# Antibody variants against alkylmercury lyase

The target, alkylmercury lyase: MDIELLVVNDCPSQETAAALLRHVLDEAGLPGTPIRTVTVTSQRQAEGLGFTGSPTIRIDGRDPFAEPGRPAGLSCRLYPTASGLAGLPEPGPLRQALERAARTPHT

The starting antibody Fv, numbered sequentially along each chain: VH: QVELVQSGAEVKKPGESLKISCKGSGYSFTLSFVGWVRQAPGKGLEWMGIISMDFGFTRYSPSFQGQVTISADKSISTAYLQWSSLKASDTAMYYCATYGSRSRVLYYWGQGTLVTVSS VL: DIALTQPASVSGSPGQSITISCTGTSSDIRTYAFGSWYQQHPGKAPKLMIYDVNKRPSGVSNRFSGSKSGNTASLTISGLQAEDEADYYCSSTNTFTIITVFGGGTKLTVL

Backbone model:
């Protein structure tokens, strides 16, 4: 399983996003899974990655929270949650995405 | 250039409903987030909440949750702030503003809508 | 929630430099992104002057600069001019809830 945390330079949510990922990985029974942080620094890089804003989480190269029609770019990203818009996805949906990916690790 | 134009000043009585508007220009506005800020007479700025223009998802300040409704109509590039029952303490200037594309700050501001609630 | 403390007022003479402070009082300051500043003249909408601690929007004079040390953000205005007389607000945003808070504001008097 390949976990990436994509951020822009000086993303205020970077440490909080990493902490969320670590917590959810531990709850999913995947302790010690490495998280690779990728800093997105240009519009071209964002387009090549399909990066639609900071922070973005990718599991095996895919964003489980992808929003159709959102342009790639060096932008702030917000997530709909049960309590409203937030700077990070909810732990439950994130754990479900990690658990689905763990069931298909050979792909 | 992004411009935000708010509806005109309102004079209301306690218990009345009100819906004020914030119209933005261009396609970038319909992909943006809009915030609402209150300023009571002689007082500081208070953040009320945010809405995504394209999907209508919101987040409210705890102080305003359940007190107001933030909504949007992306087909006419307009965000709204509304009360079901105004109070005298709702007397204030109300600003809308767009969030910057790269940061969580209020970049472009409307001119403000003065709401006066008095018996 | 974070509370942002600013001095109620500051003053300076034309040509001088002044600094306005904004101190966060949350026990978990790391969950907040702060270091943005807004200028407001009487009867006008606020204007963004500084974001991300030290970045200026297009059209903002380089006389305005920002910095941060620990839980305190600072706005520095060099070469004070009469038109700098205004109210100044700092703000912060919770990195998860995205709830934004403003400081109480600082009135800058020139002369």
């Amino acid at each position: 399983m390949d976990i990436e945390l994509l951020v822009v330079n000086d993303c205020p949510s970077q440490e909080t996003a990493a902490a969320l990922l670590r917590h959810v990985l531990d709850e999913a029974g995947l302790p010690g899974t490495p998280i690779r942080t990728v800093t997105v620094t240009s519009q071209r890089q964002a387009e090549g990655l399909g990066f639609t804003g900071s922070p973005t989480i990718r599991i095996d190269g895919r964003d489980p929270f992808a929003e159709p029609g959102r342009p790639a770019g060096l932008s702030c990203r917000l997530y709909p949650t049960a309590s409203g818009l937030a700077g990070l996805p909810e732990p439950g949906p994130l754990r479900q995405a990690l658990e689905r990916a763990a069931r298909t690790p050979h792909t | 250039q992004v411009e935000l134009v708010q509806s005109g000043a309102e004079v209301k009585k306690p218990g009345e409903s009100l819906k004020i508007s914030c119209k933005g220009s261009g396609y970038s506005f319909t992909l943006s987030f809009v915030g609402w800020v209150r300023q009571a007479p002689g007082k500081g700025l208070e953040w009320m909440g945010i809405i995504s223009m394209d999907f209508g998802f919101t987040r409210y300040s705890p102080s305003f949750q359940g007190q107001v409704t933030i909504s949007a109509d992306k087909s006419i590039s307009t965000a709204y702030l509304q009360w079901s029952s105004l109070k005298a303490s709702d007397t204030a200037m109300y600003y809308c503003a767009t969030y910057g594309s790269r940061s969580r700050v209020l970049y472009y501001w409307g001119q403000g809508t003065l709401v006066t609630v008095s018996s | 929630d974070i509370a942002l403390t600013q001095p109620a007022s500051v003053s300076g003479s034309p040509g001088q430099s002044i600094t306005i402070s904004c101190t966060g009082t949350s026990s978990d300051i790391r969950t907040y992104a702060f270091g943005s500043w807004y200028q407001q003249h009487p009867g006008k909408a606020p204007k963004l002057m500084i974001y991300d601690v030290n970045k200026r929007p297009s059209g903002v004079s380089n006389r305005f600069s920002g910095s941060k040390s620990g839980n305190t953000a600072s706005l520095t205005i060099s070469g004070l001019q009469a038109e700098d007389e205004a109210d100044y607000y700092c703000s912060s945003t919770n990195t998860f809830t995205i709830i934004t808070v403003f400081g109480g504001g600082t009135k800058l008097t020139v002369l």

None of these binders has been made or tested, so all structures and binding effects are predictions.

## The heavy-chain loops and their light-chain neighbours

Q: Heavy S52 only grazes target L85, while light I98 rests against target L78, L85 and A86. What does heavy S52Q + light I98L do?

A: The modelled interface deteriorates, and the starting design remains the template, the design that receives the next change. The variant cannot be placed reliably on the target. Glutamine may be too long for the space beside L85, but the two changes are not separated.

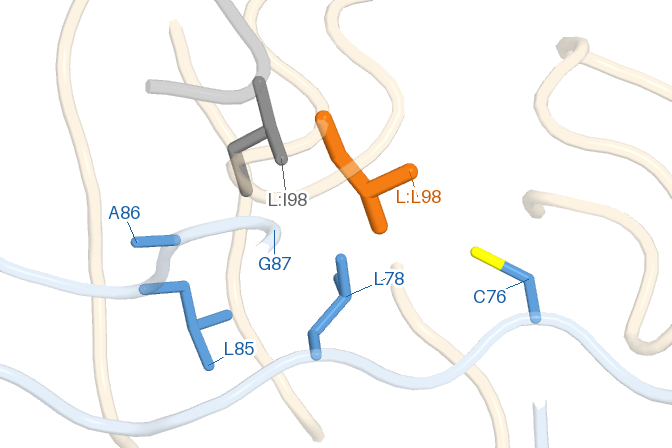
Light I98L laid onto the template's pose, with the old side chain gray, the new one orange, and target residues, including L78, L85 and A86, blue. In every panel, a dashed line is a polar contact in that particular model; the text counts only contacts that most of the models share.

Q: Heavy F55 has no consistent contact with the target. How does heavy F55R fare?

A: Predicted affinity rises sharply, and this variant becomes the template. The arginine forms a salt bridge with target E67. The gain could come from that pairing or from removing a poorly accommodated aromatic ring near a charged loop.

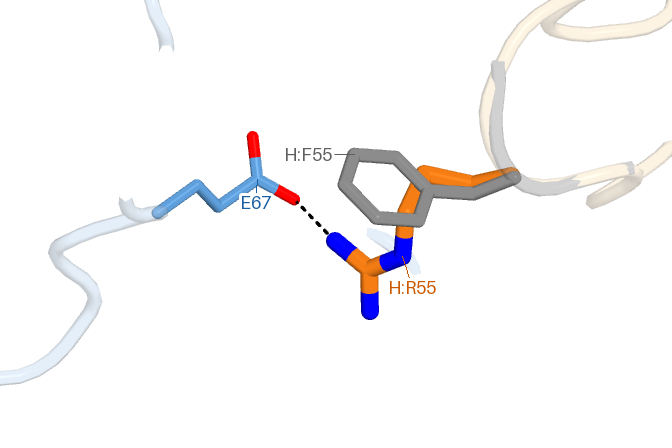
Heavy F55R with target E67.

Q: Heavy F33 lies against target L78 and L85, and heavy S52 brushes the latter. What follows from heavy F33I + S52V?

A: The variant underperforms badly in silico and is set aside. No dependable binding geometry emerges. Both new side chains branch close to the backbone and may fit awkwardly together.

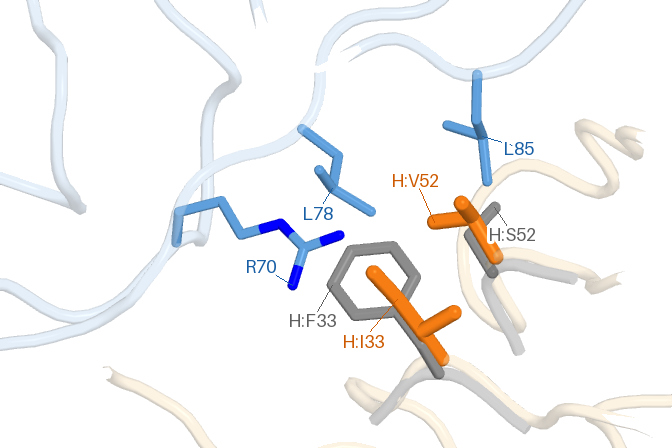
Heavy F33I + S52V laid onto the template's pose, with target R70, L78 and L85.

Q: Heavy F57 contacts target P80 and L85. Does adding a hydroxyl through heavy F57Y matter?

A: Predicted affinity holds about level, so the template keeps phenylalanine. Tyrosine touches the same residues, suggesting that its hydroxyl adds little on this nonpolar surface.

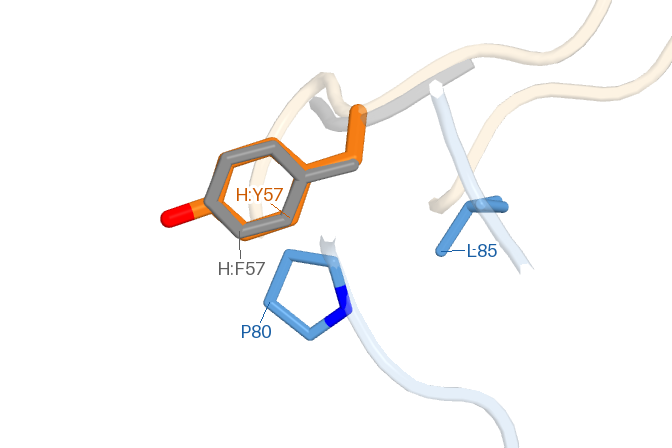
Heavy F57Y with target P80 and L85.

Q: Light K55, in CDR-L2, forms a salt bridge with target D10. What about light K55R?

A: The modelled interface is essentially unchanged, and lysine stays. Arginine makes the same bridge, so either positive side chain appears to serve.

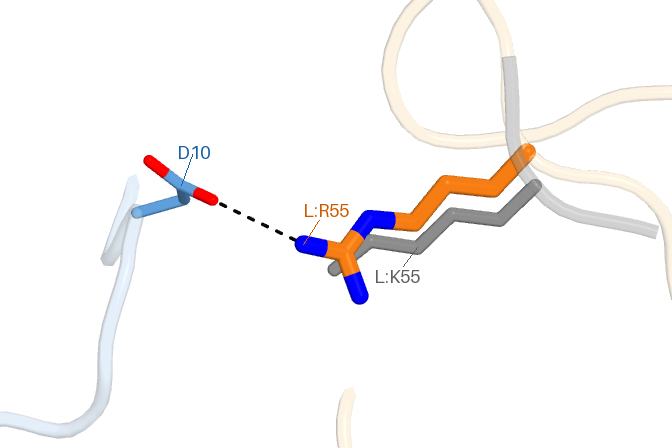
Light K55R with target D10.

## CDR-L3 and the heavy-chain contacts

Q: Light T95 sits against target S13 and hydrogen-bonds to target T16, both in a helix. What happens with light T95Y?

A: The variant is less likely to bind, by the model, and is dropped. Tyrosine touches target P12 instead. Light A33 loses target P12, light F96 loses target A86, and heavy R59 loses a hydrogen bond to target S83. The large ring may nudge the surrounding loops out of place.

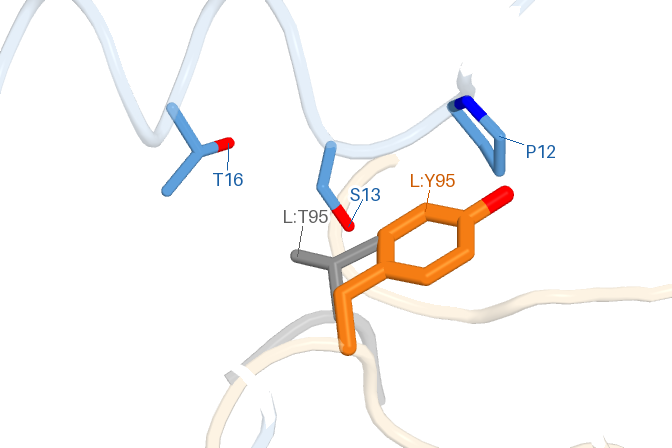
Light T95Y with target P12, S13 and T16.

Q: Heavy R59 runs along target S83 to L85, hydrogen-bonding to the S83 side chain and the backbone of S83 and L85. Light I98 meets target L78, L85 and A86. What is the effect of heavy R59M + light I98V?

A: Predicted affinity falls steeply, and the template stands. The model finds no convincing arrangement for the complex. Methionine cannot donate arginine's hydrogen bonds, and valine fills less space than isoleucine; either or both could be responsible.

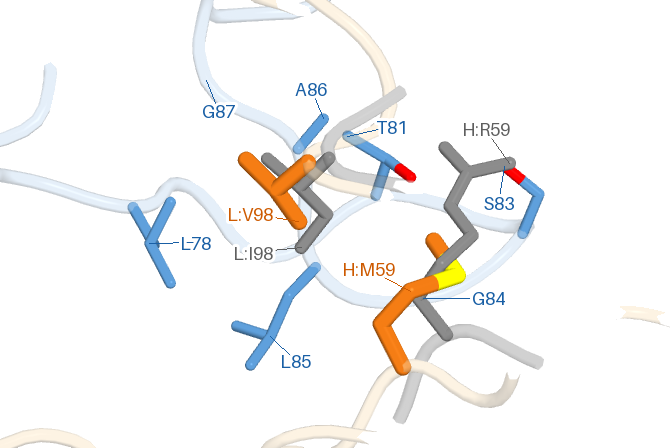
Heavy R59M + light I98V with target residues including L78, S83, L85 and A86.

Q: Heavy F33 covers target L78 and L85, while light T95 engages target S13 and T16. How does heavy F33I + light T95L compare?

A: It underperforms in silico and is not kept. Heavy I33 reaches only L78, and light L95 lies against target P12 and S13. Light F96 trades target A86 for T16, heavy R59 and R104 lose packing against target S83 and L78 respectively, and heavy R55 approaches the like-charged target R70. Looser packing around the target's leucines may contribute, though this pair alone cannot assign blame.

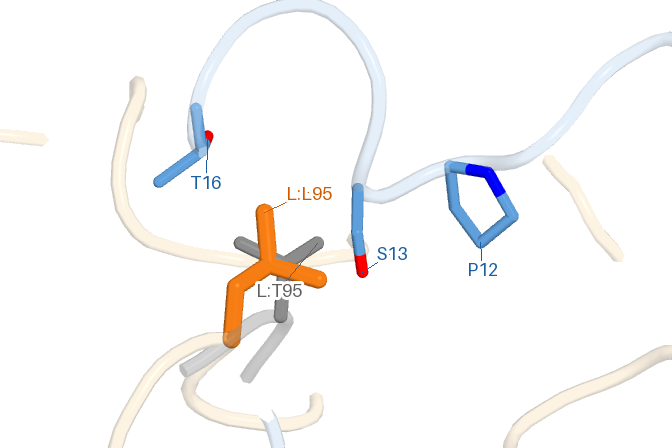
Light T95L with target P12, S13 and T16.

Q: Heavy R55 pairs with target E67. What does removing its side chain through heavy R55G do?

A: The variant is about as likely to bind, by the model, and the template retains arginine. The salt bridge disappears, as does heavy R59's packing against target S83. The earlier gain at heavy 55 therefore probably owes more to losing phenylalanine than to pairing charges.

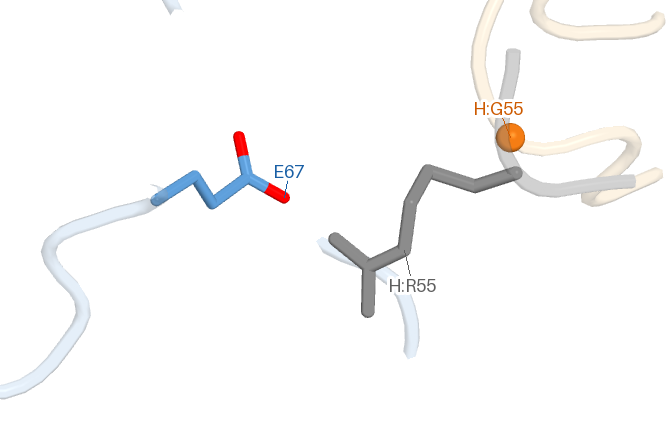
Heavy R55G with target E67.

Q: Light I98 nestles among target L78, L85 and A86. What comes of introducing a ring with light I98F?

A: The modelled interface deteriorates severely, so isoleucine stays. The variant has no trustworthy placement from which to read contacts. A plausible explanation is that this nonpolar space is too tight for a rigid aromatic ring.

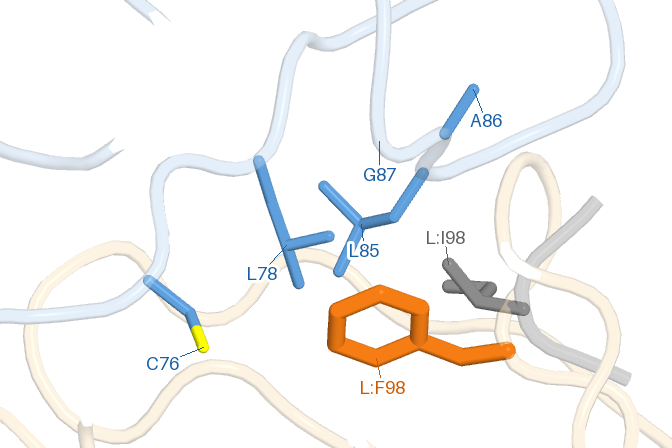
Light I98F with target C76, L78 and L85 to G87.

Q: Heavy V105 makes no lasting target contact. Light F96 touches target A86 and L88 and shares a backbone hydrogen bond with target G87. How does heavy V105P + light F96Y perform?

A: Predicted affinity falls, and neither change is adopted. Light Y96 keeps the G87 bond and the L88 contact but loses A86, while heavy R104 loses its hydrogen bond to target S13. Proline may reshape CDR-H3, or the new hydroxyl may suit its nonpolar surroundings poorly.

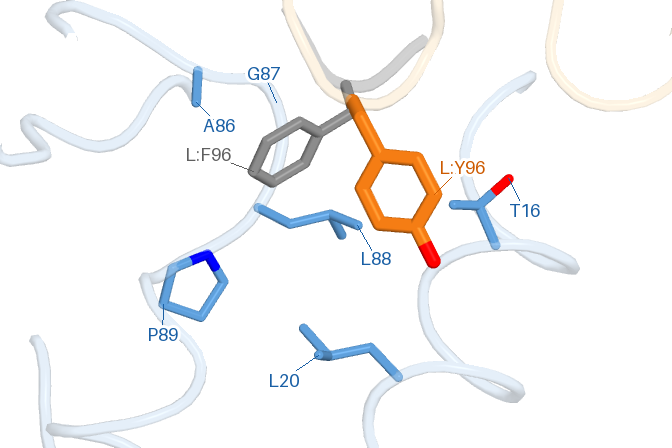
Light F96Y with target T16, L20 and A86 to P89.

Q: Light T95 still touches target S13 and hydrogen-bonds to target T16. What does light T95L do alone?

A: This variant outperforms the template in silico and replaces it. Leucine settles against target P12, and light F96 shifts from target A86 to T16. Nonpolar packing seems to outweigh the lost hydrogen bonds from threonine to T16 and from heavy R59 to target S83. The result also points to heavy F33I as the liability when the two are combined.

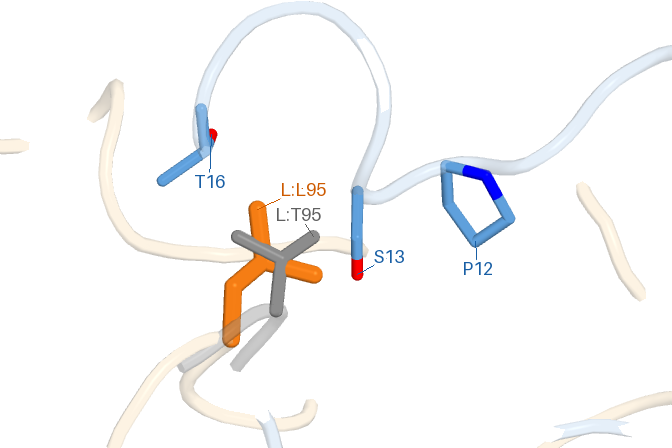
Light T95L beside target P12, S13 and T16.

## Around target L85 and the interface rim

Q: The ring of heavy F57 lies on target P80 and L85. What about the smaller side chain of heavy F57V?

A: The modelled interface improves, and valine enters the template. It keeps those contacts and adds target G84, while heavy S52 closes onto target L85 and heavy L31 reaches target P71. A compact side chain probably lets the heavy chain sit closer.

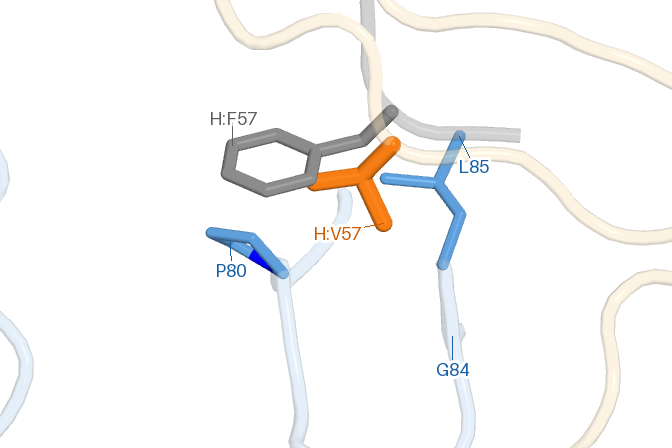
Heavy F57V with target P80, G84 and L85.

Q: Heavy F33 and light I98 both press on target L78 and L85, with light I98 also reaching target A86. What results from heavy F33T + light I98L?

A: The variant is more likely to bind, by the model, and both changes carry forward. Heavy T33 only skims the two target leucines, while light L98 contacts target L85, A86 and G87. Heavy R55 gains target P80, heavy R59 gains target G84, and the light R30 backbone hydrogen-bonds to target T16. Heavy R55 gives up a hydrogen bond to the target P68 backbone, and heavy R104 leaves target L78. The interface appears to resettle as a whole, and neither change can be credited alone.

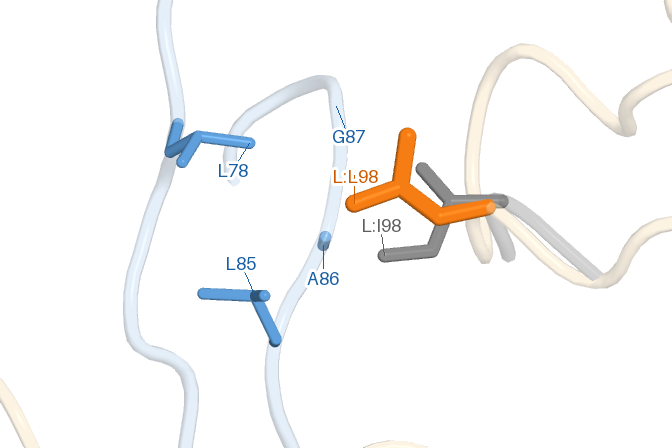
Light I98L with target L78, L85, A86 and G87.

Q: Heavy D54 forms a salt bridge with target R70, and light L98 lines target L85 to G87. Where does heavy D54N + light L98F lead?

A: Predicted affinity falls a long way, leaving the template as it is. The complex cannot be modelled with confidence. Asparagine removes the charge that pairs with R70, but phenylalanine at light 98 is very damaging on its own in an earlier template, so the bridge's value remains uncertain.

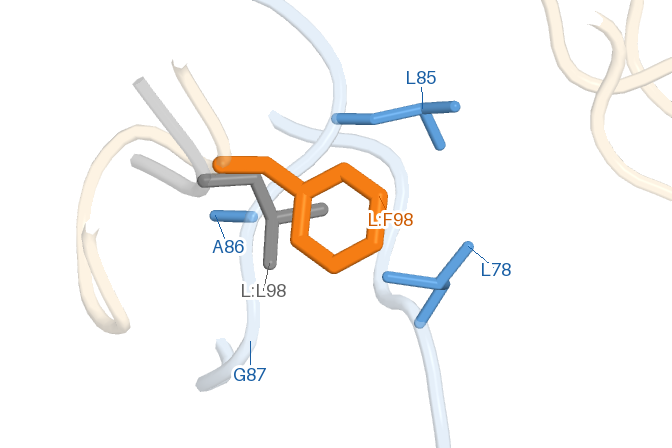
Light L98F with target L78, L85, A86 and G87.

Q: Light T100 has no regular partner on the target. Does light T100Y make a difference?

A: The variant performs much like the template in silico and is not retained. Tyrosine also makes no steady contact, presumably because this position lies too far from the target.

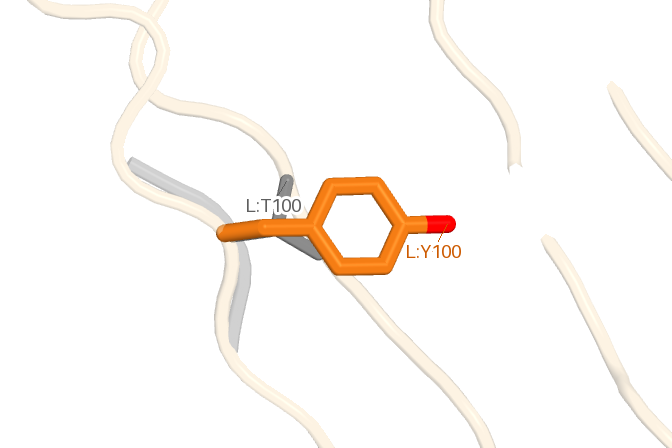
Light T100Y, with no target residue near enough to draw.

## The whole interface

The best design carries heavy F33T + F55R + F57V and light T95L + I98L, and its predicted affinity is far above that of the start.

Its sequence: VH: QVELVQSGAEVKKPGESLKISCKGSGYSFTLSTVGWVRQAPGKGLEWMGIISMDRGVTRYSPSFQGQVTISADKSISTAYLQWSSLKASDTAMYYCATYGSRSRVLYYWGQGTLVTVSS VL: DIALTQPASVSGSPGQSITISCTGTSSDIRTYAFGSWYQQHPGKAPKLMIYDVNKRPSGVSNRFSGSKSGNTASLTISGLQAEDEADYYCSSTNLFTLITVFGGGTKLTVL

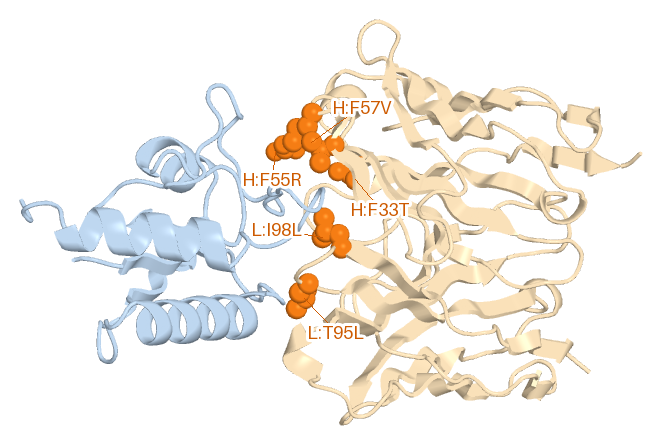
The final complex, with the target pale blue, the binder pale orange and side chains that differ from the start as orange spheres.

The predictions favor a close fit around the target loop from S83 to L88, centred on L85. Heavy I50, S52, V57 and R59 and light L98 surround that leucine. The backbones of heavy T58 and light F96 hydrogen-bond to the loop's backbone, as does the arginine at heavy 59, while the light F96 ring lies against target T16, L20 and L88. Heavy S101, R102 and R104 hold the target backbone between L74 and R77, though no variant tests them.

For side chains, the predictions favor compact, nonpolar valine at heavy 57 and leucine at light 95, although the latter has no steady contact in the final complex. Light 98 suits an aliphatic residue, with leucine doing best alongside threonine at heavy 33. Heavy D54 and R55 complement target R70 and E67, yet glycine does about as well at heavy 55.

The clearest things to avoid, by the model, are phenylalanine at light 98 or heavy 55, tyrosine at light 95 and probably isoleucine at heavy 33. Keeping heavy S52, D54, R59 and V105 and light F96 is the cautious choice, since their replacements underperform in silico but appear only in paired changes.